The binding site on this target is greasy in the middle and polar at the rim. Isoleucine, leucine and aromatic side chains form a hydrophobic patch, while aspartates, asparagine and glutamine lie around it, so a binder has to fill the one without burying unpaired charge or polarity against the other. The target is the response regulator of citrate/malate metabolism from Lacticaseibacillus paracasei, possibly only one domain of it. The binder is a nanobody, a single antibody domain that makes most of its contacts through three loops, CDR1 to CDR3. Structures and outcomes here are all computed; no effect described has been tested at the bench.

Target sequence: MTNILIVEDDPMVQFIHRNYLEKIGTFDTIYSSETIAEAKKLLSSRSIQLVLLDIRLKDGNGIDFLTDLRRTKQTVDVILITAANEVNIVNVDVS

Starting nanobody: QVQLVESGGGLVQPGRSLRLSCAASGYTFSLIIMAWYRQAPGKQRELVASILSSGNTNYADSVKGRFTISRDNGKNTVYLQMNSLKPEDTAVYYCNVFLSDYWGQGTQVTVSS

Predicted starting complex, target first:
Amino acid sequence: MTNILIVEDDPMVQFIHRNYLEKIGTFDTIYSSETIAEAKKLLSSRSIQLVLLDIRLKDGNGIDFLTDLRRTKQTVDVILITAANEVNIVNVDVS
Amino acid sequence: QVQLVESGGGLVQPGRSLRLSCAASGYTFSLIIMAWYRQAPGKQRELVASILSSGNTNYADSVKGRFTISRDNGKNTVYLQMNSLKPEDTAVYYCNVFLSDYWGQGTQVTVSS
């Protein structure tokens, strides 16, 4: 079971990512949030294994959010999305 | 430089097994999400299996119960064990760092009597 959270403040970009993930077809529930604040609520209340995280968000920097997740020892896998559609996978459980 | 090299493809009869390997270099392998895709002639490339850094696995419905994805972080290698092969499994199989532009060259799997 793999539930995904998309953290992206642009609804069109969210739609593109959601469609891509749905087309893959192996994931269970795809959640969406436009803000870091909403993302934190979803992570605390839902089972989420993978986060697609935009670096630039309305209410903060995605890298800062990732840093906070790792400091609180969240084990969720994170894929960072950059302006060039570059994808970086960061999982720093052991630091 | 990230490089992915697939191996283990071939021609086999229906019902037989193959094990594909994908050797990765240039990455911290234990921290990445790996996937196997396949593309049959005239069809779109489709996800077959993926494995998270946690070891959590996902499979396309068409291969559940027959295929198993696994990883060996010591060898920077991801595997696809393919059992009970069917003619519809015929495709070029690609290794991929999930959601990236990093792809292997592919290995041909042909299932034919």

Both chains are numbered sequentially from their first residue. In the starting model, binder Leu99 in CDR3 packs against target Tyr20, Leu52, Ile79 and Val87, and its neighbour Phe98 against target Ile24 and Phe27. In CDR1, binder Ile33 covers target Asp77, Ile79 and Ile89. In CDR2, binder Ser53 hydrogen-bonds to target Asp77 and Asn91, and binder Asn58 to target Thr2. This design is the first incumbent, and every mutant is compared with the incumbent of its moment.

The first edit is p.Leu52Tyr, in CDR2. Taken alone, this mutant is predicted to bind the target less tightly than the incumbent, which stays in place. Binder Leu52 rests against target Asp77; with tyrosine, the model no longer places the side chain reliably. A likely reason is size, since the larger aromatic ring has to fit where a compact leucine sat.

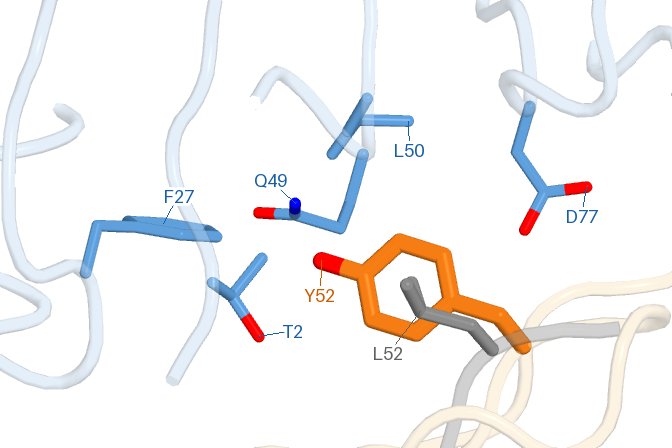
Close-up of p.Leu52Tyr, old side chain gray and new one orange, with target residues Thr2, Phe27, Gln49, Leu50 and Asp77 in blue. The close-ups each come from a single predicted structure, whose polar contacts are dashed; only those that persist from model to model count as bonds in the text.

Next comes p.Tyr59Ile, at the end of CDR2. The mutant's predicted affinity probably sinks below that of the incumbent, which is kept. Binder Tyr59 only grazes target Thr26, and the isoleucine has no dependable position in the model. So slight a contact doesn't explain the loss.

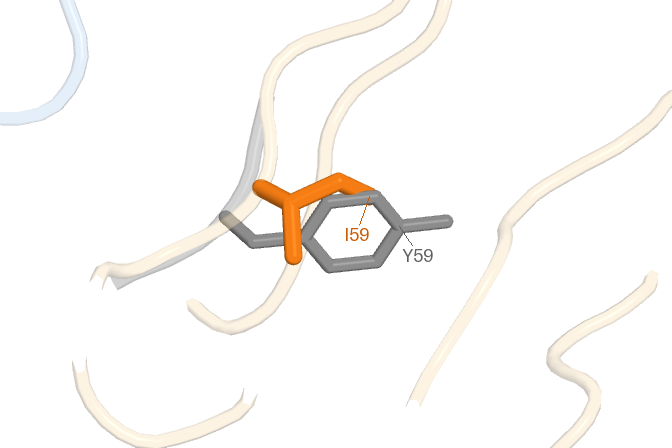
Close-up of p.Tyr59Ile, where no target residue is close enough to be drawn.

p.Ile33Val trims one carbon from a CDR1 side chain. For predicted binding against the incumbent, the advantage goes to the mutant, which becomes the new incumbent. Binder Ile33 touches target Asp77, Ile79 and Ile89; Val33 keeps Asp77, gives up both isoleucines and reaches target Asn91. Nearby, binder Ile32 takes up packing on Asn91 as Leu31 leaves it. The contact list alone wouldn't forecast a gain; perhaps the smaller side chain simply fits with less crowding.

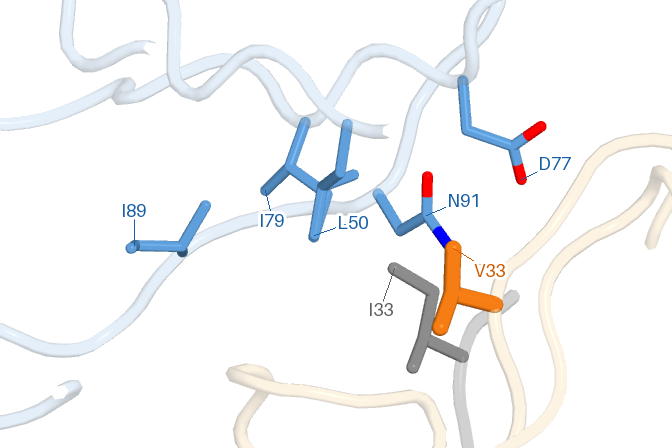
Close-up of p.Ile33Val with target residues Leu50, Asp77, Ile79, Ile89 and Asn91.

p.Leu52Phe returns to the CDR2 position, now beside Val33. Introducing it is expected to lower binding to the target, so the incumbent stays. Leu52 here packs on target Gln49 and Asp77; Phe52 keeps Gln49, loses Asp77 and spreads onto Thr2 and Leu50. Binder Asn58 also gains packing on Thr2, but three contacts disappear elsewhere: Ile32 with target Asn91, Leu99 with target Ile89, and a hydrogen bond from the Asn56 side chain to the backbone of target Met1. The bulk of the ring may disturb its surroundings more than its own contacts repay.

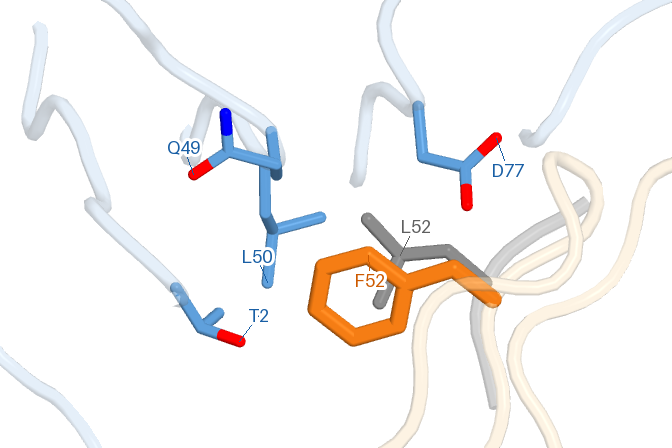
Close-up of p.Leu52Phe with target residues Thr2, Gln49, Leu50 and Asp77.

p.Leu52Lys puts a positive charge at the same place. It yields a binder that, compared with the incumbent, is predicted to grip the target far less firmly, and it is dropped. Leucine's packing on target Gln49 and Asp77 isn't replaced by any contact the model supports. Lysine could in principle attract the acidic Asp77, but that attraction evidently doesn't rescue the mutant; the cost of burying a charge may outweigh it.

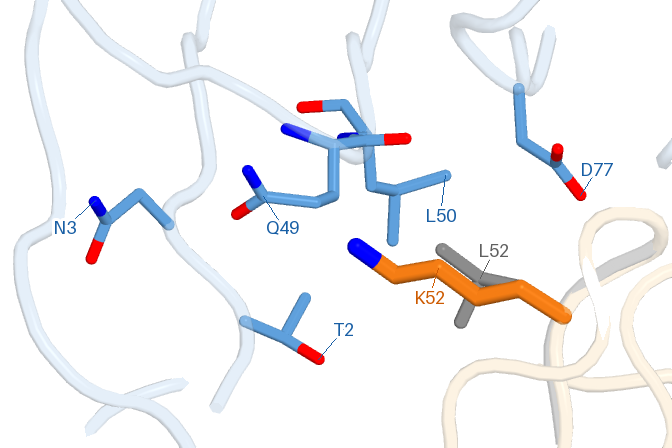
Close-up of p.Leu52Lys, laid onto the pose of the earlier design, with target residues Thr2, Asn3, Gln49, Leu50 and Asp77.

p.Ser54Gly/p.Asn56Ser/p.Tyr59Ile/p.Leu99Val changes three CDR2 residues and one in CDR3. If this set goes ahead, the incumbent is predicted to be much the better binder, and it remains. Before the edits, Ser54 brushes target Asp77, Asn56 hydrogen-bonds to target Thr2 and to the backbone of Met1, and Tyr59 grazes Thr26. Leu99 packs on target Tyr20, Leu52, Ile79 and Ile89 and pairs backbone to backbone with Ile89. None of the four new residues is placed with confidence. Valine offers less greasy surface than leucine and serine has a shorter reach than asparagine, but the damage can't be divided among the edits.

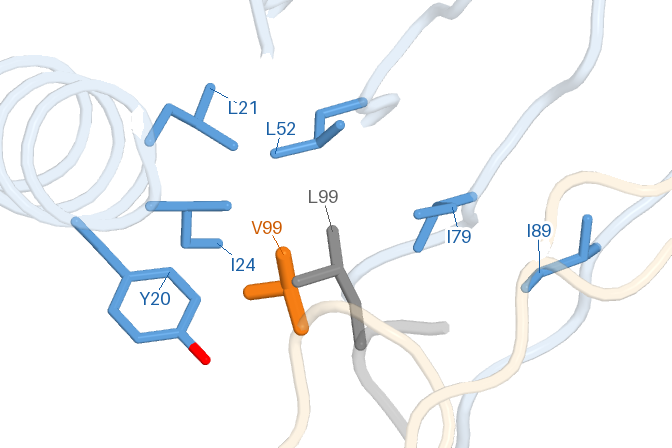
Close-up of p.Leu99Val, one of the four edits, with target residues Tyr20, Leu21, Ile24, Leu52, Ile79 and Ile89.

p.Leu99Phe enlarges that CDR3 side chain instead. Taken alone, this mutant may well bind the target more tightly than the incumbent, on the model's prediction, and it takes over. Leu99 touches target Tyr20, Leu52, Ile79 and Ile89; Phe99 keeps the first three, adds His17, Leu21, Ile81 and Val87, and gives up Ile89 along with the backbone pairing there. The likeliest reason is that a larger, aromatic side chain covers more of the hydrophobic patch.

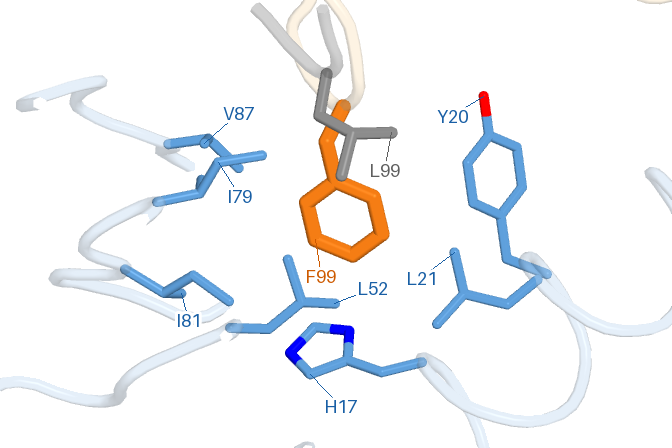
Close-up of p.Leu99Phe with target residues His17, Tyr20, Leu21, Leu52, Ile79, Ile81 and Val87.

p.Ile32Val is another one-carbon trim in CDR1. The mutant's predicted affinity probably stays level with the incumbent's, so nothing is carried forward. Ile32 packs on target Ile89, whereas Val32 packs on target Asn91. One modest contact is exchanged for another, and both side chains are small and greasy, which fits a near-tie.

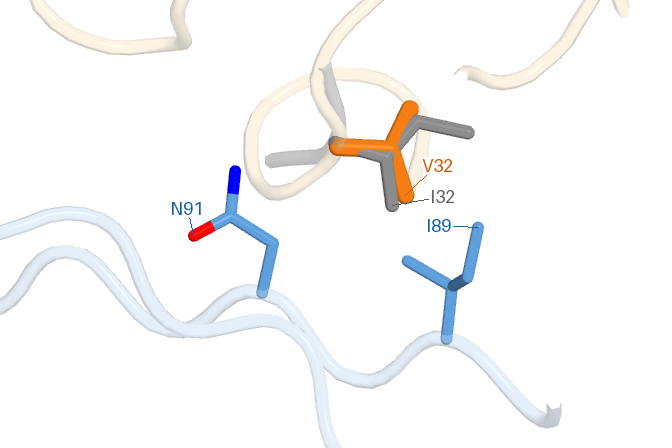
Close-up of p.Ile32Val with target residues Ile89 and Asn91.

p.Phe99Trp tries a still larger aromatic in CDR3. For predicted binding against the incumbent, the result is about a tie, and Phe99 is retained. Tryptophan touches the same seven target residues as phenylalanine: His17, Tyr20, Leu21, Leu52, Ile79, Ile81 and Val87. Beside it, binder Phe98 trades target Leu21 for Ile79. Phenylalanine may already cover what the patch offers, leaving the extra ring little to add.

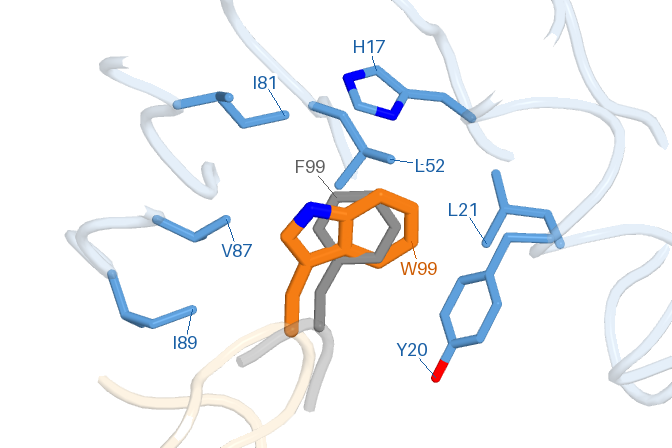
Close-up of p.Phe99Trp with target residues His17, Tyr20, Leu21, Leu52, Ile79, Ile81, Val87 and Ile89.

p.Leu31Phe/p.Ile32Val/p.Leu52Gly/p.Tyr59Phe combines two CDR1 edits with two in CDR2. Introducing the set is expected to raise binding to the target by a wide margin, and the mutant becomes the incumbent. The whole binder shifts on the target. Leu31 had packed on target Asn91 and hydrogen-bonded to it through its backbone; Phe31 only skims it. Val32 leaves the Ile89 contact of its predecessor for target Asp77 and Asp93, with a backbone hydrogen bond to Asn91. Gly52 gives up packing on Gln49 and nearly all contact with Asp77, and Phe59, like Tyr59, just grazes Thr26.

Around them, binder Phe29 reaches target Val92, Ser30 pairs backbone to backbone with Asp93, and the Val33 backbone bonds to Asn91. The costs are Val33's packing on Asp77, a Tyr37 hydrogen bond to target Tyr20, and the Asn56 bond to the Met1 backbone. The small glycine may give CDR2 room to resettle, but the gain belongs to the set, not to any one edit.

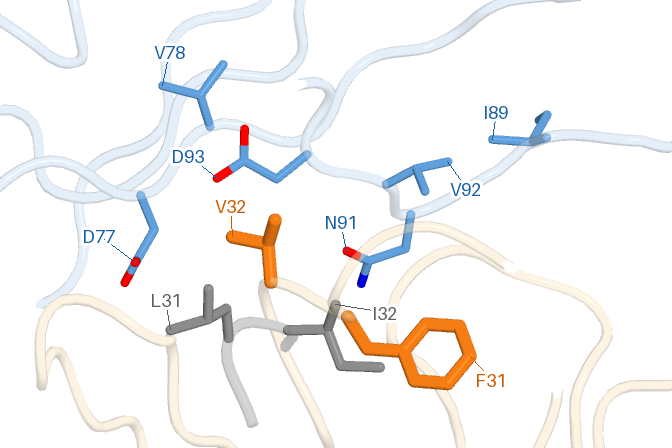
Close-up of p.Leu31Phe and p.Ile32Val, two of the four edits, with target residues Asp77, Val78, Ile89, Asn91, Val92 and Asp93.

p.Phe98Val shrinks the other large CDR3 side chain. It yields a binder that, compared with the incumbent, is predicted to grip the target far less firmly, so Phe98 stays. Phe98 packs on target Leu21, Ile24, Phe27 and Leu50, while its backbone hydrogen-bonds to Asn91. Val98 has no trustworthy placement. Valine is probably too small to fill the space an aromatic ring occupied.

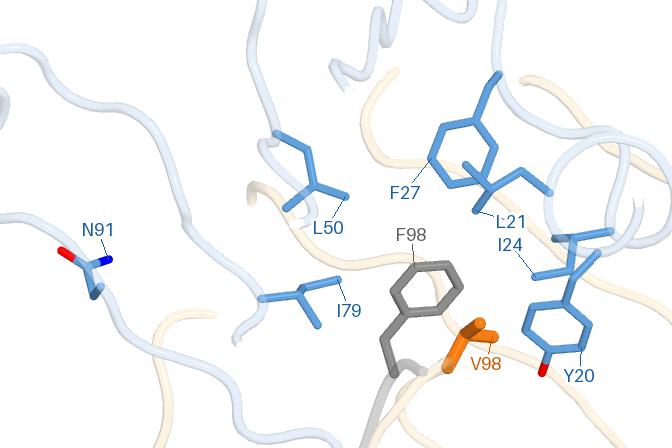
Close-up of p.Phe98Val with target residues Tyr20, Leu21, Ile24, Phe27, Leu50, Ile79 and Asn91.

p.Phe29Ser replaces an aromatic with a small polar residue at the edge of CDR1. If it goes ahead, the incumbent is predicted to be roughly matched as a binder of the target, and it keeps its place. Phe29's packing on target Val92 is lost, as is the backbone pairing between binder Ser30 and target Asp93; Thr57 gains a backbone hydrogen bond to target Thr2. Phe29 has a single side-chain contact at the margin, so its removal may cost little.

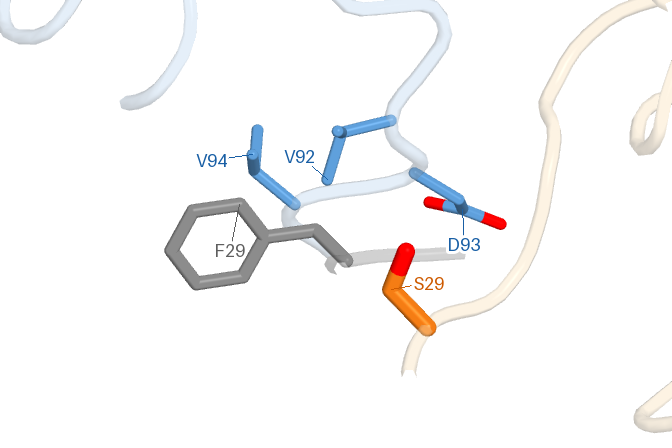
Close-up of p.Phe29Ser with target residues Val92, Asp93 and Val94.

p.Phe99Met keeps a greasy side chain in CDR3 but removes the ring. Taken alone, this mutant is predicted to bind the target far less tightly than the incumbent, which is unchanged. Phe99 now packs on target His17, Tyr20, Leu21, Leu52, Ile81 and Ile89; Met99 holds only Tyr20 and Leu52. CDR1 loosens too, losing Phe29 on Val92, the Ser30 pairing with Asp93 and Val32 on Asp77. Hydrophobicity without an aromatic ring seems not to be enough here.

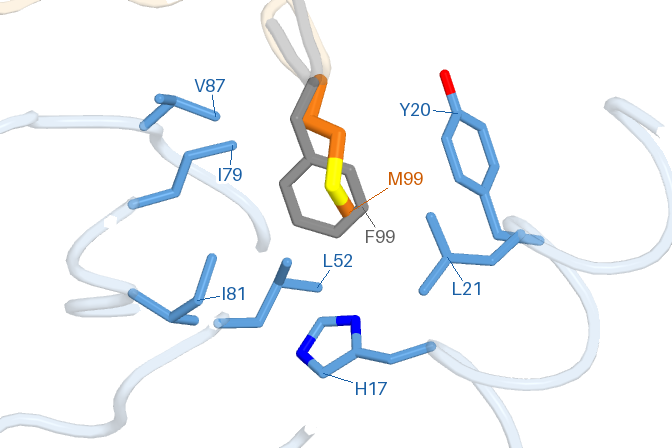
Close-up of p.Phe99Met with target residues His17, Tyr20, Leu21, Leu52, Ile79, Ile81 and Val87.

p.Phe29Val puts a small greasy residue at the CDR1 edge. The mutant's predicted affinity probably sinks far below the incumbent's, and the edit is discarded. Val29 has no lasting contact with the target, but neither did Ser29. This time the binder shifts: Phe99 gains target Ile79, while Ser30 loses its pairing with Asp93 and Val32 loses both its packing on Asp77 and its backbone bond to Asn91. Why valine should disturb the pose when serine doesn't isn't clear from the contacts.

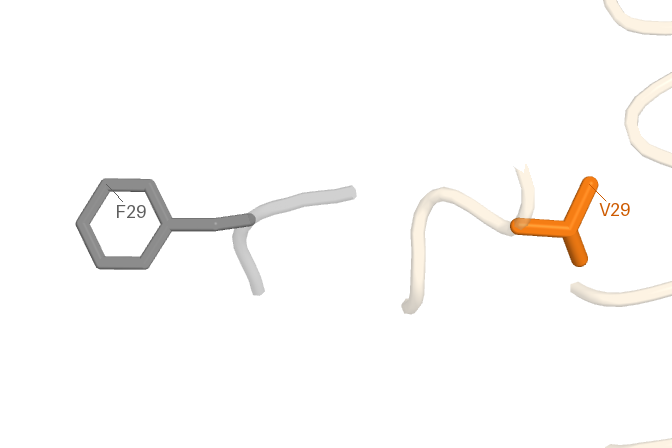
Close-up of p.Phe29Val, the old binder laid onto the new pose, where no target residue is close enough to be drawn.

p.Phe29Ser/p.Phe31Ser/p.Gly52Phe/p.Phe99Leu alters all three loops. For predicted binding against the incumbent, there is a large advantage to the incumbent, which stays. Ser29 loses target Val92, Ser31 packs on Asp93, and Phe52 packs on Thr2, Gln49 and Asp77. Leu99 shrinks the CDR3 contact to Tyr20, Leu52 and Ile79. The pose moves, and new contacts from binder Val33, Asn58 and Val97 accompany the loss of the Ser30 pairing and of Val32's hold on Asp77 and Asn91. Less aromatic surface in the patch is a plausible factor, but the four edits can't be separated.

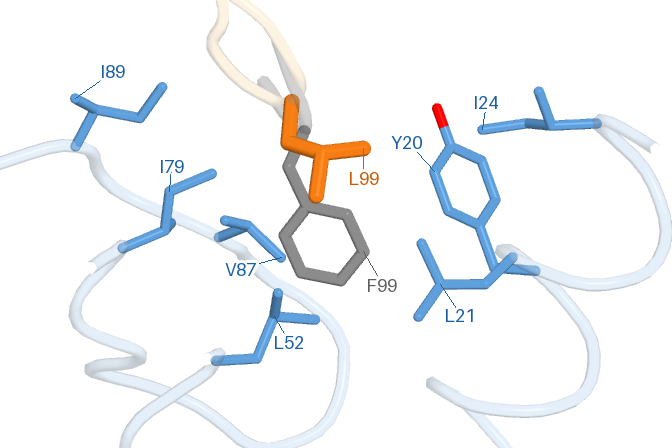
Close-up of p.Phe99Leu, one of the four edits, with target residues Tyr20, Leu21, Ile24, Leu52, Ile79, Val87 and Ile89.

p.Ser30Thr/p.Phe31Glu/p.Val33Glu/p.Phe98Leu brings two negative charges into CDR1 and trims CDR3. Introducing it is expected to lower binding to the target sharply, so the incumbent holds. At stake are the Ser30 pairing with target Asp93, Val33's packing on Ile79 and backbone bond to Asn91, and Phe98's packing on Leu21, Ile24, Phe27 and Leu50. None of the four replacements is confidently placed. Glutamates near the target's own Asp77 and Asp93 would be expected to suffer repulsion, though no single edit can be blamed.

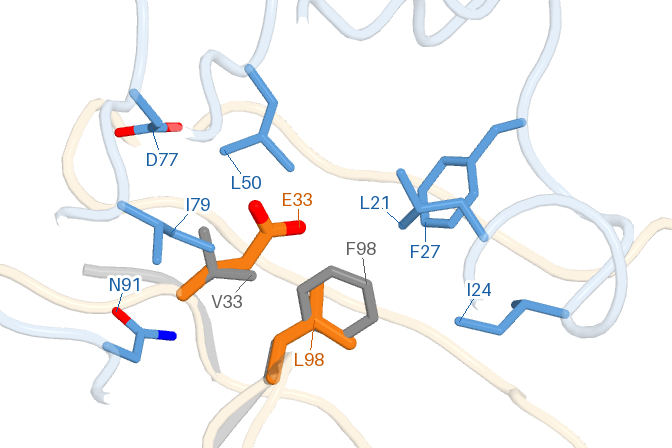
Close-up of p.Val33Glu and p.Phe98Leu, two of the four edits, laid onto the pose of the earlier design, with target residues Leu21, Ile24, Phe27, Leu50, Asp77, Ile79 and Asn91.

The best design overall is therefore the mutant that gained p.Leu31Phe/p.Ile32Val/p.Leu52Gly/p.Tyr59Phe on top of p.Ile33Val and p.Leu99Phe. It is predicted to bind far better than the starting nanobody.

Best design: QVQLVESGGGLVQPGRSLRLSCAASGYTFSFVVMAWYRQAPGKQRELVASIGSSGNTNFADSVKGRFTISRDNGKNTVYLQMNSLKPEDTAVYYCNVFFSDYWGQGTQVTVSS

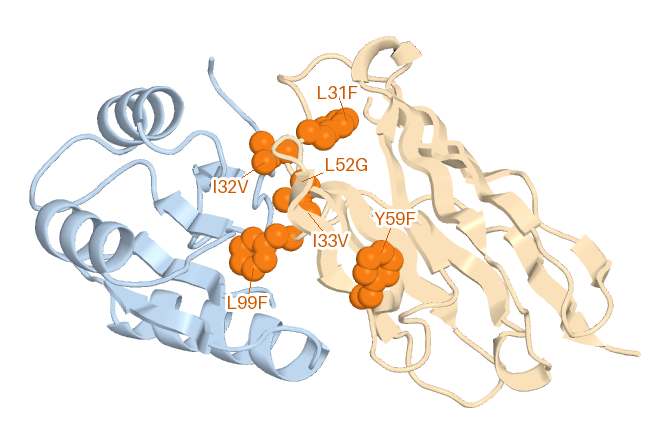
The whole complex, target in pale blue and binder in pale orange, with the side chains that differ from the starting design as orange spheres.

What the predictions favor for this target is, first, a pair of aromatic side chains in CDR3. Position 99 wants a large ring over target Tyr20, Leu21 and Leu52: phenylalanine beats leucine, tryptophan roughly equals phenylalanine, and methionine falls far behind. Position 98 wants phenylalanine against target Leu21, Ile24, Phe27 and Leu50; valine fails there alone, while leucine was tried only among other edits.

CDR1 seems to want small, uncharged, greasy residues where it crosses target Asp77, Ile79 and Asn91. Valine is favored over isoleucine at 33 and about equals it at 32. Glutamate is best avoided at 31 and 33, though that warning rests on one combined mutant. At 29, serine is tolerated and valine is not, so no simple rule holds.

In CDR2, position 52 is a poor place for bulk or charge: tyrosine, phenylalanine and lysine all lose to leucine. Glycine is present in the best design, but its own share is unproven. Ser53, Ser54, Asn56 and Asn58 supply hydrogen bonds to the polar rim, including target Asp77 and Thr2, and look worth keeping, although none was tested alone. Position 59 does poorly with isoleucine and accepts phenylalanine, at least in the winning set.